The target is Cupin 2 conserved barrel domain protein.

Target sequence: MNIFDLRDLSENEEIIKILAENENIKIEKIISTGQITDWQVSEKNEFVILIQGEAEIEFFEKKNLKKNEKIIENKSRTKNKKLKLLKGDTVLINRMEKHRVSYTSKSPCCIWVCIFFD

Starting minibinder sequence: QKSPLVIVHVEKYIDGEFQKPVNAENIKYDPETNIATFTIEDDGEEINVTVDLDKADPIVTEKESPNSIIVTYRFGDYLFDFEFFKPSRSR

In silico complex, binder last:
């Protein structure tokens, strides 16, 4: 399989294909064309490689800036870390780490390789 | 499909005033019993926590996103924010 093959490209949904899988590891090719995700966690670690395109992954970081805020009035409980990814960049998403994809480029589209492991 | 994935965030409050975030580890949730267990560390003290979510009264329940809900409980000086996620795909 060629990771640059776009014959199944869709504008509505990401395209996901399993490249390899056994009991220890799962490797996926993903094509994104502007899709983003909601907040999520995974039971597996995920090593992410952006082969093509540009993307952004947002990590949830809880940060309290005021010690005297009342519990029900603390609206600034989160400060998120945004990680910009360019072609060739990698990132490790740890298991149970809350994250989302906040941006994927359309032209060129994103091609990802994602590796899931314990 | 297995049980929902659960994370917990813990904060300490005294007399309604925020003090600090508190580390929480080893969260386990059993959807059949609706019991969560985890460990917190506060000022060098390790505390094992068991919460029966059927018996505890939440102070807030809110839909964080289409993919998760947050349920907040108060136990003594602590607030426990449990976030329950639907299974999701890659990144």
């Amino acid at each position: 399989m060629n990771i640059f093959d776009l014959r199944d490209l869709s504008e509505n949904e990401e395209i996901i294909k399993i490249l390899a899988e056994n009991e220890n590891i799962k490797i996926e090719k993903i094509i994104s064309t502007g899709q983003i995700t909601d907040w999520q966690v995974s039971e597996k670690n995920e090593f992410v490689i952006l082969i093509q395109g540009e993307a952004e992954i947002e990590f949830f970081e809880k940060k309290n800036l005021k010690k005297n805020e009342k519990i029900i009035e603390n609206k600034s409980r989160t400060k998120n870390k945004k990680l910009k990814l360019l072609k060739g960049d990698t990132v490790l998403i740890n298991r149970m780490e809350k994250h989302r994809v906040s941006y994927t480029s359309k032209s060129p589209c994103c091609i990802w390789v994602c590796i899931f492991f314990d | 499909q297995k049980s929902p994935l659960v994370i917990v965030h813990v904060e300490k409050y005294i007399d309604g005033e925020f003090q600090k975030p508190v580390n929480a580890e080893n969260i386990k949730y059993d959807p059949e019993t609706n019991i969560a267990t985890f460990t917190i560390e506060d000022d060098g003290e390790e505390i094992n926590v068991t919460v029966d979510l059927d018996k505890a009264d939440p102070i807030v329940t809110e839909k964080e996103s289409p993919n998760s809900i947050i349920v907040t409980y108060r136990f003594g000086d602590y607030l426990f924010d449990f976030e329950f996620f639907k299974p999701s795909r890659s990144r």

All structures and binding effects described here are computed predictions, and none has been measured in an experiment.

## Step 1: position 65

The starting design is the first parent, the design against which a variant is judged. The replacement is S to A at position 65, in binder strand 6, where the serine only grazes target D38 and W39. By the score the two designs are about level, so the parent stays.

The alanine still brushes target D38. The binder shifts, its I7 reaching target M96 and its R91 leaving target V48. The serine hydroxyl seems to contribute little.

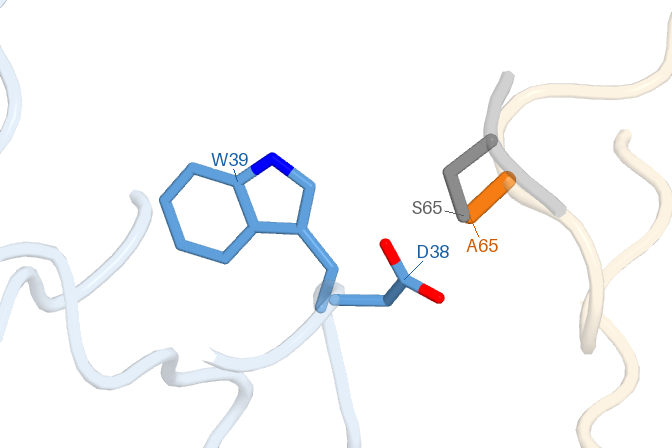
S to A at position 65 beside target D38 and W39, with the old side chain gray, the new one orange and target residues blue. Throughout, dashed lines are the polar contacts of just the one model drawn; the discussion ignores those that don't recur across predictions.

## Step 2: position 7

Next comes I to L at position 7, in strand 1, where the isoleucine rests against target K98. The variant is inferior by the score and is dropped.

It cannot be placed reliably on the target, so there are no new contacts to read. Since the two side chains are the same size, shape probably matters: isoleucine branches at its beta carbon, which generally suits a strand.

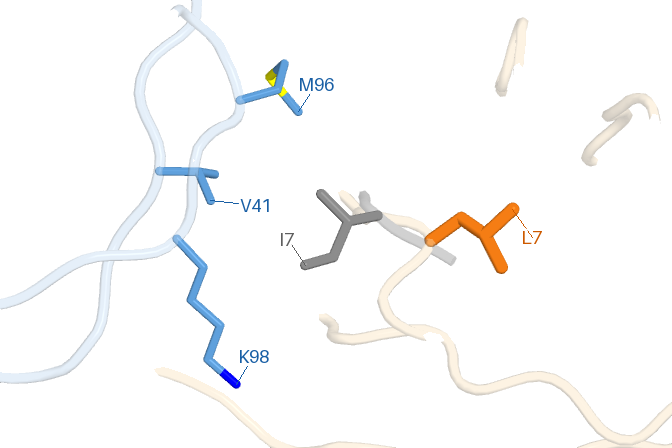
I to L at position 7, with the variant overlaid on the parent's pose near target V41, M96 and K98.

## Step 3: positions 74 and 85

This step pairs R to I at position 74 with F to I at position 85. Binder R74, in strand 7, has no stable partner on the target, while F85, in strand 8, lies against target W39, Q40, V41 and K98. The score rates the pair far inferior, and neither is kept.

No dependable binding arrangement emerges. Losing the broad aromatic face is the likelier cause, although the replacement at 74 could also disturb the binder's own fold.

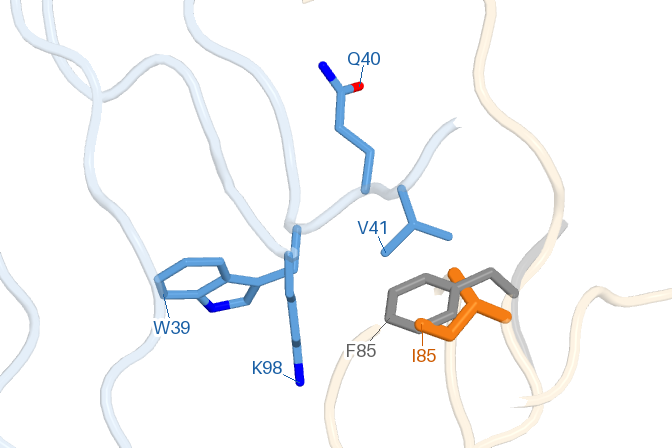
F to I at position 85, with target W39, Q40, V41 and K98.

## Step 4: position 21

In strand 2 the replacement is P to S at position 21, where the proline makes only glancing contact with target N64. This design is far superior by the score and becomes the parent.

The serine hydrogen-bonds to the backbone of target K63 and L65, and its own backbone pairs with that of L65. Binder E11 and E17 gain salt bridges to target K70 and K67 respectively, and binder Y13 gains a hydrogen bond to target K70, while binder H9 leaves target F60. Proline lacks both an amide hydrogen and a hydroxyl, so serine plausibly lets strand 2 fasten along this stretch of the target.

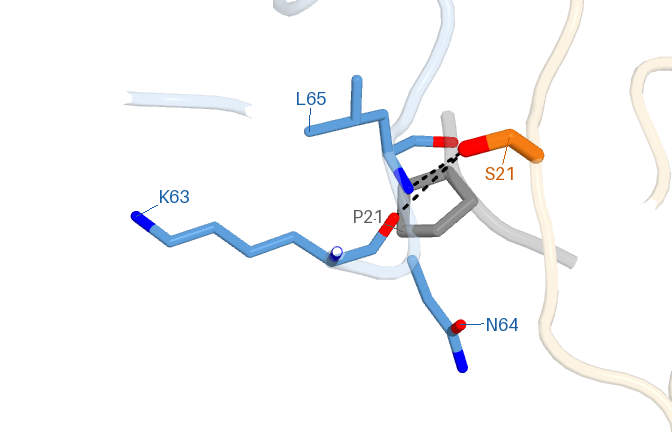
P to S at position 21, with target K63, N64 and L65.

## Step 5: positions 1 and 19

The replacements are Q to E at position 1 and Q to E at position 19. Binder Q1 is a loop residue with no lasting target contact, and Q19, in strand 2, shares a backbone hydrogen bond with target K67. The score is essentially unchanged, and the parent stands.

Binder E1 remains free and E19 keeps the backbone bond, while binder L5 loses touch with target S42. A bond between main chains can evidently survive this change of side chain.

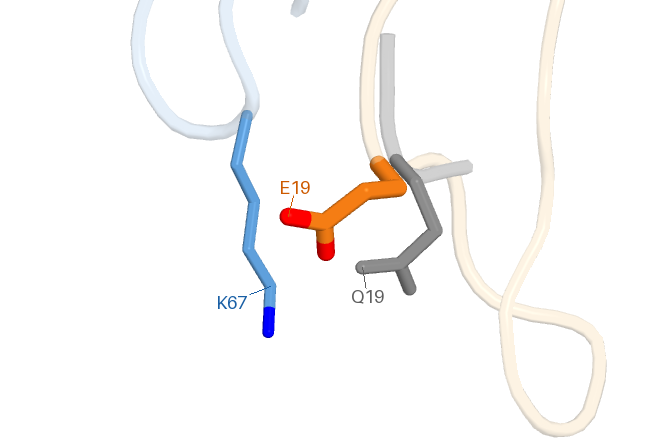
Q to E at position 19, with target K67.

## Step 6: positions 71 and 87

Here V to R at position 71, in strand 7, comes with P to K at position 87, in the C-terminal loop. Neither old residue contacts the target consistently. The result is superior by the score, and both replacements join S21 in the new parent.

Binder R71 has no steady partner either, and K87 only skims target Q40, so the contacts do not explain the gain. Added positive charge or a freer tail might help, but neither replacement can be credited alone.

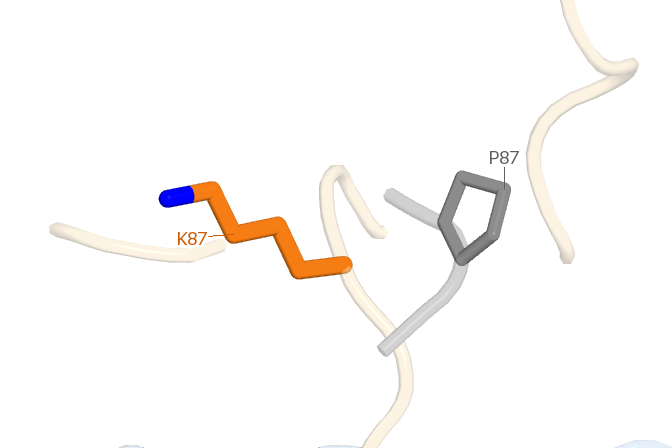
P to K at position 87, with no target residue near enough to be drawn.

## Step 7: positions 19 and 91

This variant carries Q to Y at position 19 and R to G at position 91. Binder Q19 pairs with the backbone of target K67. The binder's terminal R91 forms a salt bridge with target E14, nestles against target I30, E46, V48, V101, W112 and C114, and bonds through its backbone to target Q40 and E46. By the score the variant is inferior, and it is set aside.

The tyrosine preserves the backbone bond, but the glycine merely brushes target F116, and binder Y13 loses its bond to target K70. Emptying the arginine's largely nonpolar pocket is the obvious suspect, though the tyrosine may share the blame.

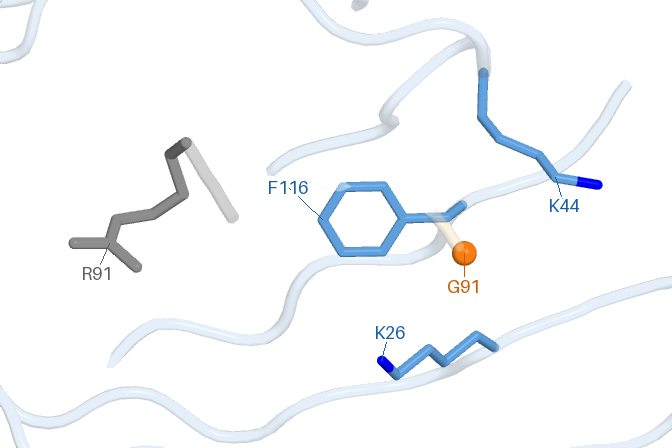
R to G at position 91, with the parent overlaid on the new pose near target K26, K44 and F116.

## Step 8: positions 21 and 89

S to P at position 21 is combined with R to E at position 89. The serine holds the backbone of target K63 and L65, while the arginine, in the tail, makes a salt bridge to target E14 and a backbone hydrogen bond to target Q40. The combination proves far inferior by the score and is discarded.

The proline has no stable contact, and the glutamate only grazes target Q40 and V41. The binder shifts, gaining contacts with target F60 and K98, but its Y13 and F18 let go of target K70 and its E17 loses the bridge to target K67. Undoing step 4 probably accounts for much of this, and repulsion from target E14 may add to it.

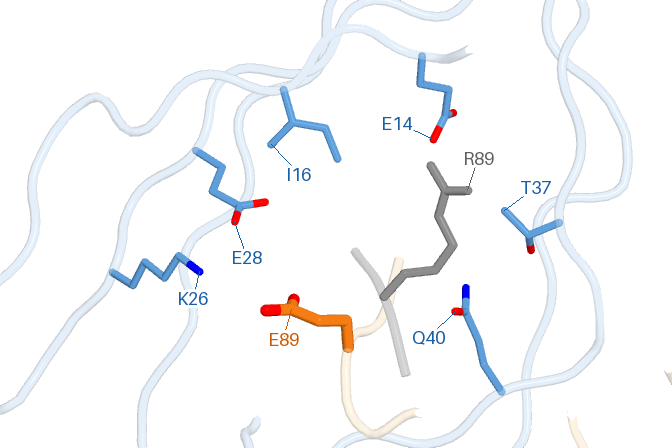
R to E at position 89, with target E14, I16, K26, E28, T37 and Q40.

## Step 9: position 83

The single replacement is E to I at position 83, in strand 8, where the glutamate forms a salt bridge with target K98. The score marks this design as far inferior, so the glutamate stays.

The variant's placement on the target is uncertain. Isoleucine cannot answer the lysine's charge, and with nothing else replaced, the result suggests that this ion pair is an important anchor.

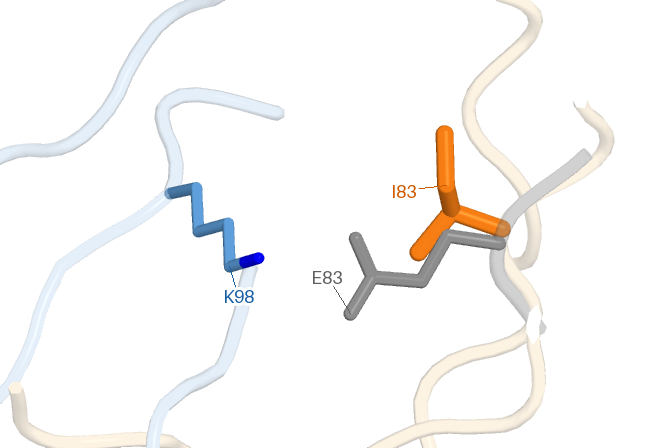
E to I at position 83, with the variant overlaid on the parent's pose beside target K98.

## Step 10: positions 21 and 85

Now S to V at position 21 accompanies F to I at position 85. The serine bonds to target K63 and L65, and in this parent the phenylalanine covers target Q40, V41 and K98. Together they give a design far inferior by the score, and the parent is retained.

The prediction settles on no trustworthy complex. Valine removes a hydroxyl and isoleucine removes a ring, so two separate patches may suffer at once, in unknown proportion.

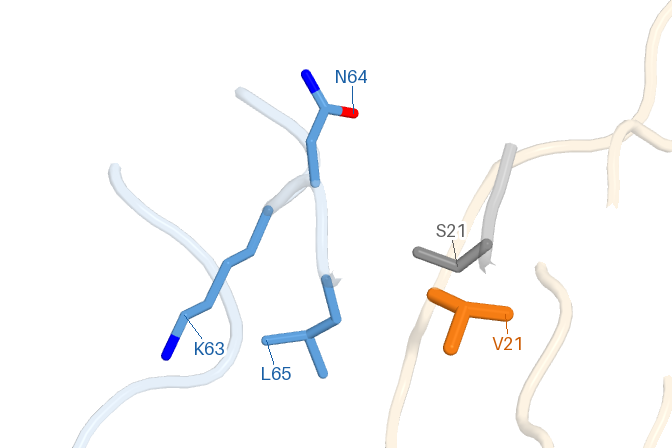
S to V at position 21, with target K63, N64 and L65.

## Step 11: positions 21 and 90

The step makes S to I at position 21 and S to Y at position 90. Binder S21 grips the backbone of target K63 and L65, while S90, in the tail, hydrogen-bonds to target E28 and touches target F116. By the score this variant is far inferior, and it goes no further.

In a shifted complex, the isoleucine just reaches target N64 and the tyrosine lies on target T37. Binder H9 moves from target K62 to F60, and binder Y13 and F18 lose contacts with target K70 and L65 respectively. Isoleucine has an amide hydrogen yet makes no backbone pair here, hinting that serine's hydroxyl or small size also matters. The bulky tyrosine could equally have driven the shift.

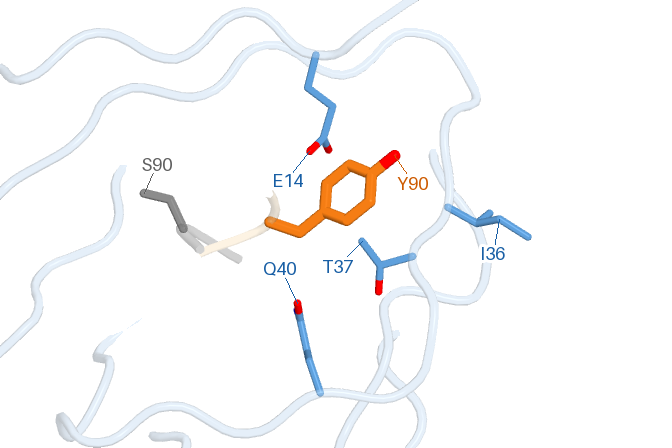
S to Y at position 90, with the parent overlaid on the new pose near target E14, I36, T37 and Q40.

## Step 12: positions 21 and 91

S to L at position 21 is tried with R to Y at position 91. The serine bonds to target K63 and L65, and the arginine fills the pocket around target W112 while pairing with target E14. The outcome is far inferior by the score, and both are rejected.

There is no reliable complex to inspect. Leucine cannot make the serine's side-chain hydrogen bonds, and tyrosine lacks the arginine's charge and flexibility, so either could be responsible.

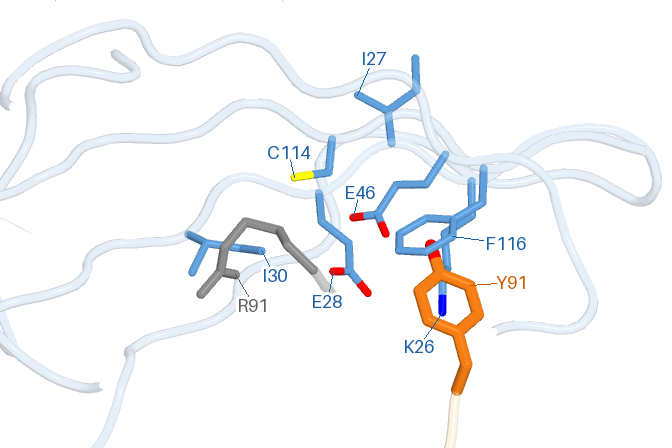
R to Y at position 91, with the variant overlaid on the parent's pose among target residues including E28, I30, E46, C114 and F116.

## Step 13: positions 6 and 18

The replacements are V to Y at position 6 and F to Y at position 18. The valine, in strand 1, lightly contacts target M96, and the phenylalanine, in strand 2, sits against target L65, K67 and K70. The score finds the variant far inferior, leaving the parent in place.

Binder Y6 still only brushes target M96, but Y18 now lies on target I71. Binder Y13 switches from target K70 to R77, and binder Q19 and S21 both lose their backbone pairing. The extra hydroxyl at 18 may pull strand 2 out of position, though an effect of the bulkier residue at 6 cannot be excluded.

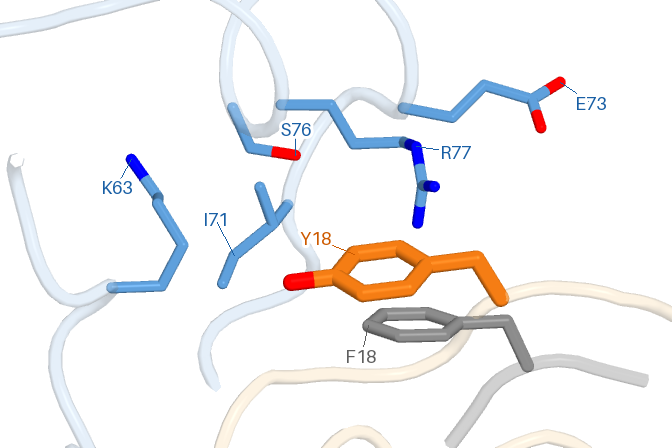
F to Y at position 18, with the parent overlaid on the new pose near target K63, I71, E73, S76 and R77.

## Step 14: position 19

Q to E at position 19 returns, now alone and in the parent carrying R71 and K87. The glutamine's contact is its backbone bond to target K67. The design is inferior by the score and is not adopted.

That bond survives, but binder Y13 loses target K70, binder F18 comes off target L65, and the binder's S21 side chain loses its bond to that leucine. The side chain at 19 may therefore influence how its neighbours sit. Step 5 tolerated the same replacement alongside E1 in an earlier parent, so its cost appears to depend on context.

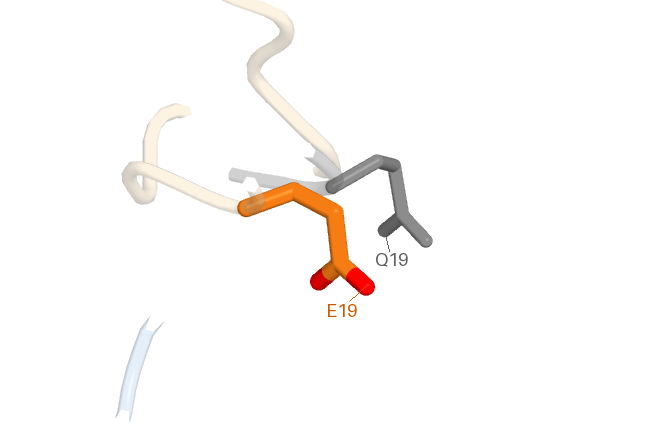
Q to E at position 19, with the parent overlaid on the new pose and no target residue near enough to be drawn.

## Step 15: position 9

In strand 1 the replacement is H to E at position 9, where the histidine leans on target K62. Judged by the score, the glutamate is inferior, and the histidine remains.

Binder E9 still touches target K62 but forms no salt bridge with it. Binder K20 and S21 gain packing against target K66 and N64 respectively, yet the serine's side-chain bonds to target K63 and L65 disappear, as does the bond from binder Y13 to target K70. The lost hydrogen bonds probably outweigh the new packing.

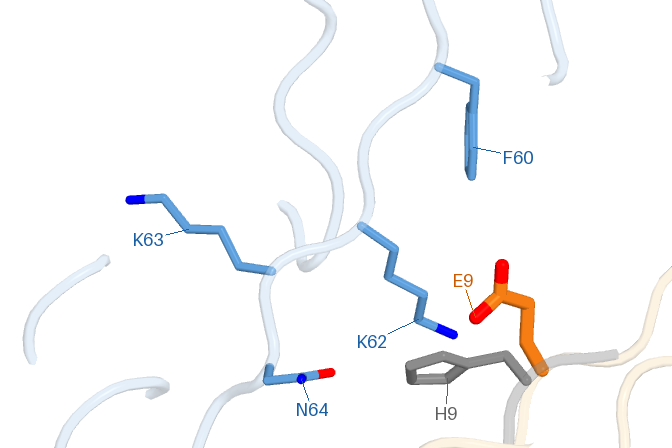
H to E at position 9, with target F60, K62, K63 and N64.

## Step 16: positions 19 and 85

This step joins Q to I at position 19 with F to S at position 85. The glutamine pairs with the backbone of target K67, and the phenylalanine rests on target Q40, V41 and K98. The pair is far inferior by the score, and the parent is kept.

The variant finds no convincing position on the target. Serine is too small and polar to stand in for the ring, which is a likely cause, but position 19 may contribute as well.

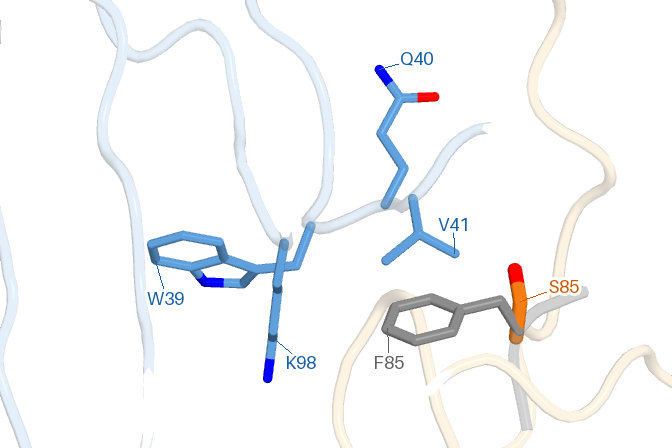
F to S at position 85, with the variant overlaid on the parent's pose near target W39, Q40, V41 and K98.

## The resulting design

The best design is the one from step 6, far superior to the start by the score and with a confidently predicted interface. It carries P to S at position 21, V to R at position 71 and P to K at position 87.

Final sequence: QKSPLVIVHVEKYIDGEFQKSVNAENIKYDPETNIATFTIEDDGEEINVTVDLDKADPIVTEKESPNSIIRTYRFGDYLFDFEFFKKSRSR

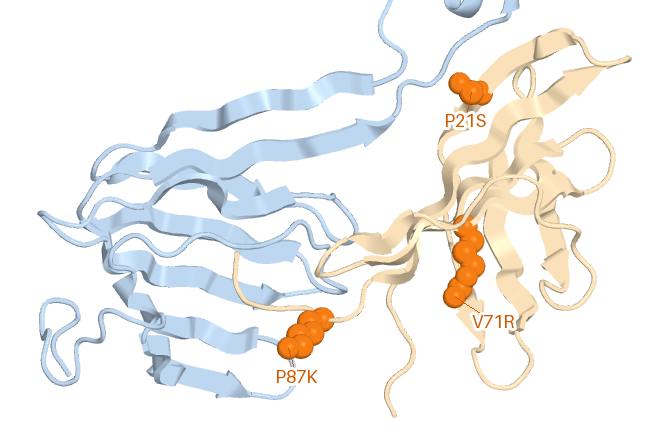
The whole final complex, with the target pale blue, the binder pale orange and the side chains that differ from the start as orange spheres.

## What the target wants

The predictions favor a binder whose strand 2 runs along target residues 61 to 70, pairing backbones through binder positions 19 and 21. Serine at 21 is the clearest preference, and every variant with proline or a larger nonpolar residue there fares much worse. On the binder, F18 supplies packing, E17 and D81 meet target K67 and K62, and Y13 and N23 add hydrogen bonds.

Around target K98, they favor an acid at binder position 83, isoleucine over leucine at 7, and probably an aromatic ring at 85, although that ring is never replaced alone. In the binder's tail, they favor arginines at 89 and 91 facing target E14, the latter filling the pocket, and a small hydrogen-bonding residue at 90. These tail preferences also rest on paired replacements, and binder R71 and K87 are supported only together.

The predictions argue against trading these polar anchors for hydrophobic side chains, shrinking binder F85 or R91, placing tyrosines at both 6 and 18, or adding glutamate at 9 or 19 merely because a target lysine is nearby.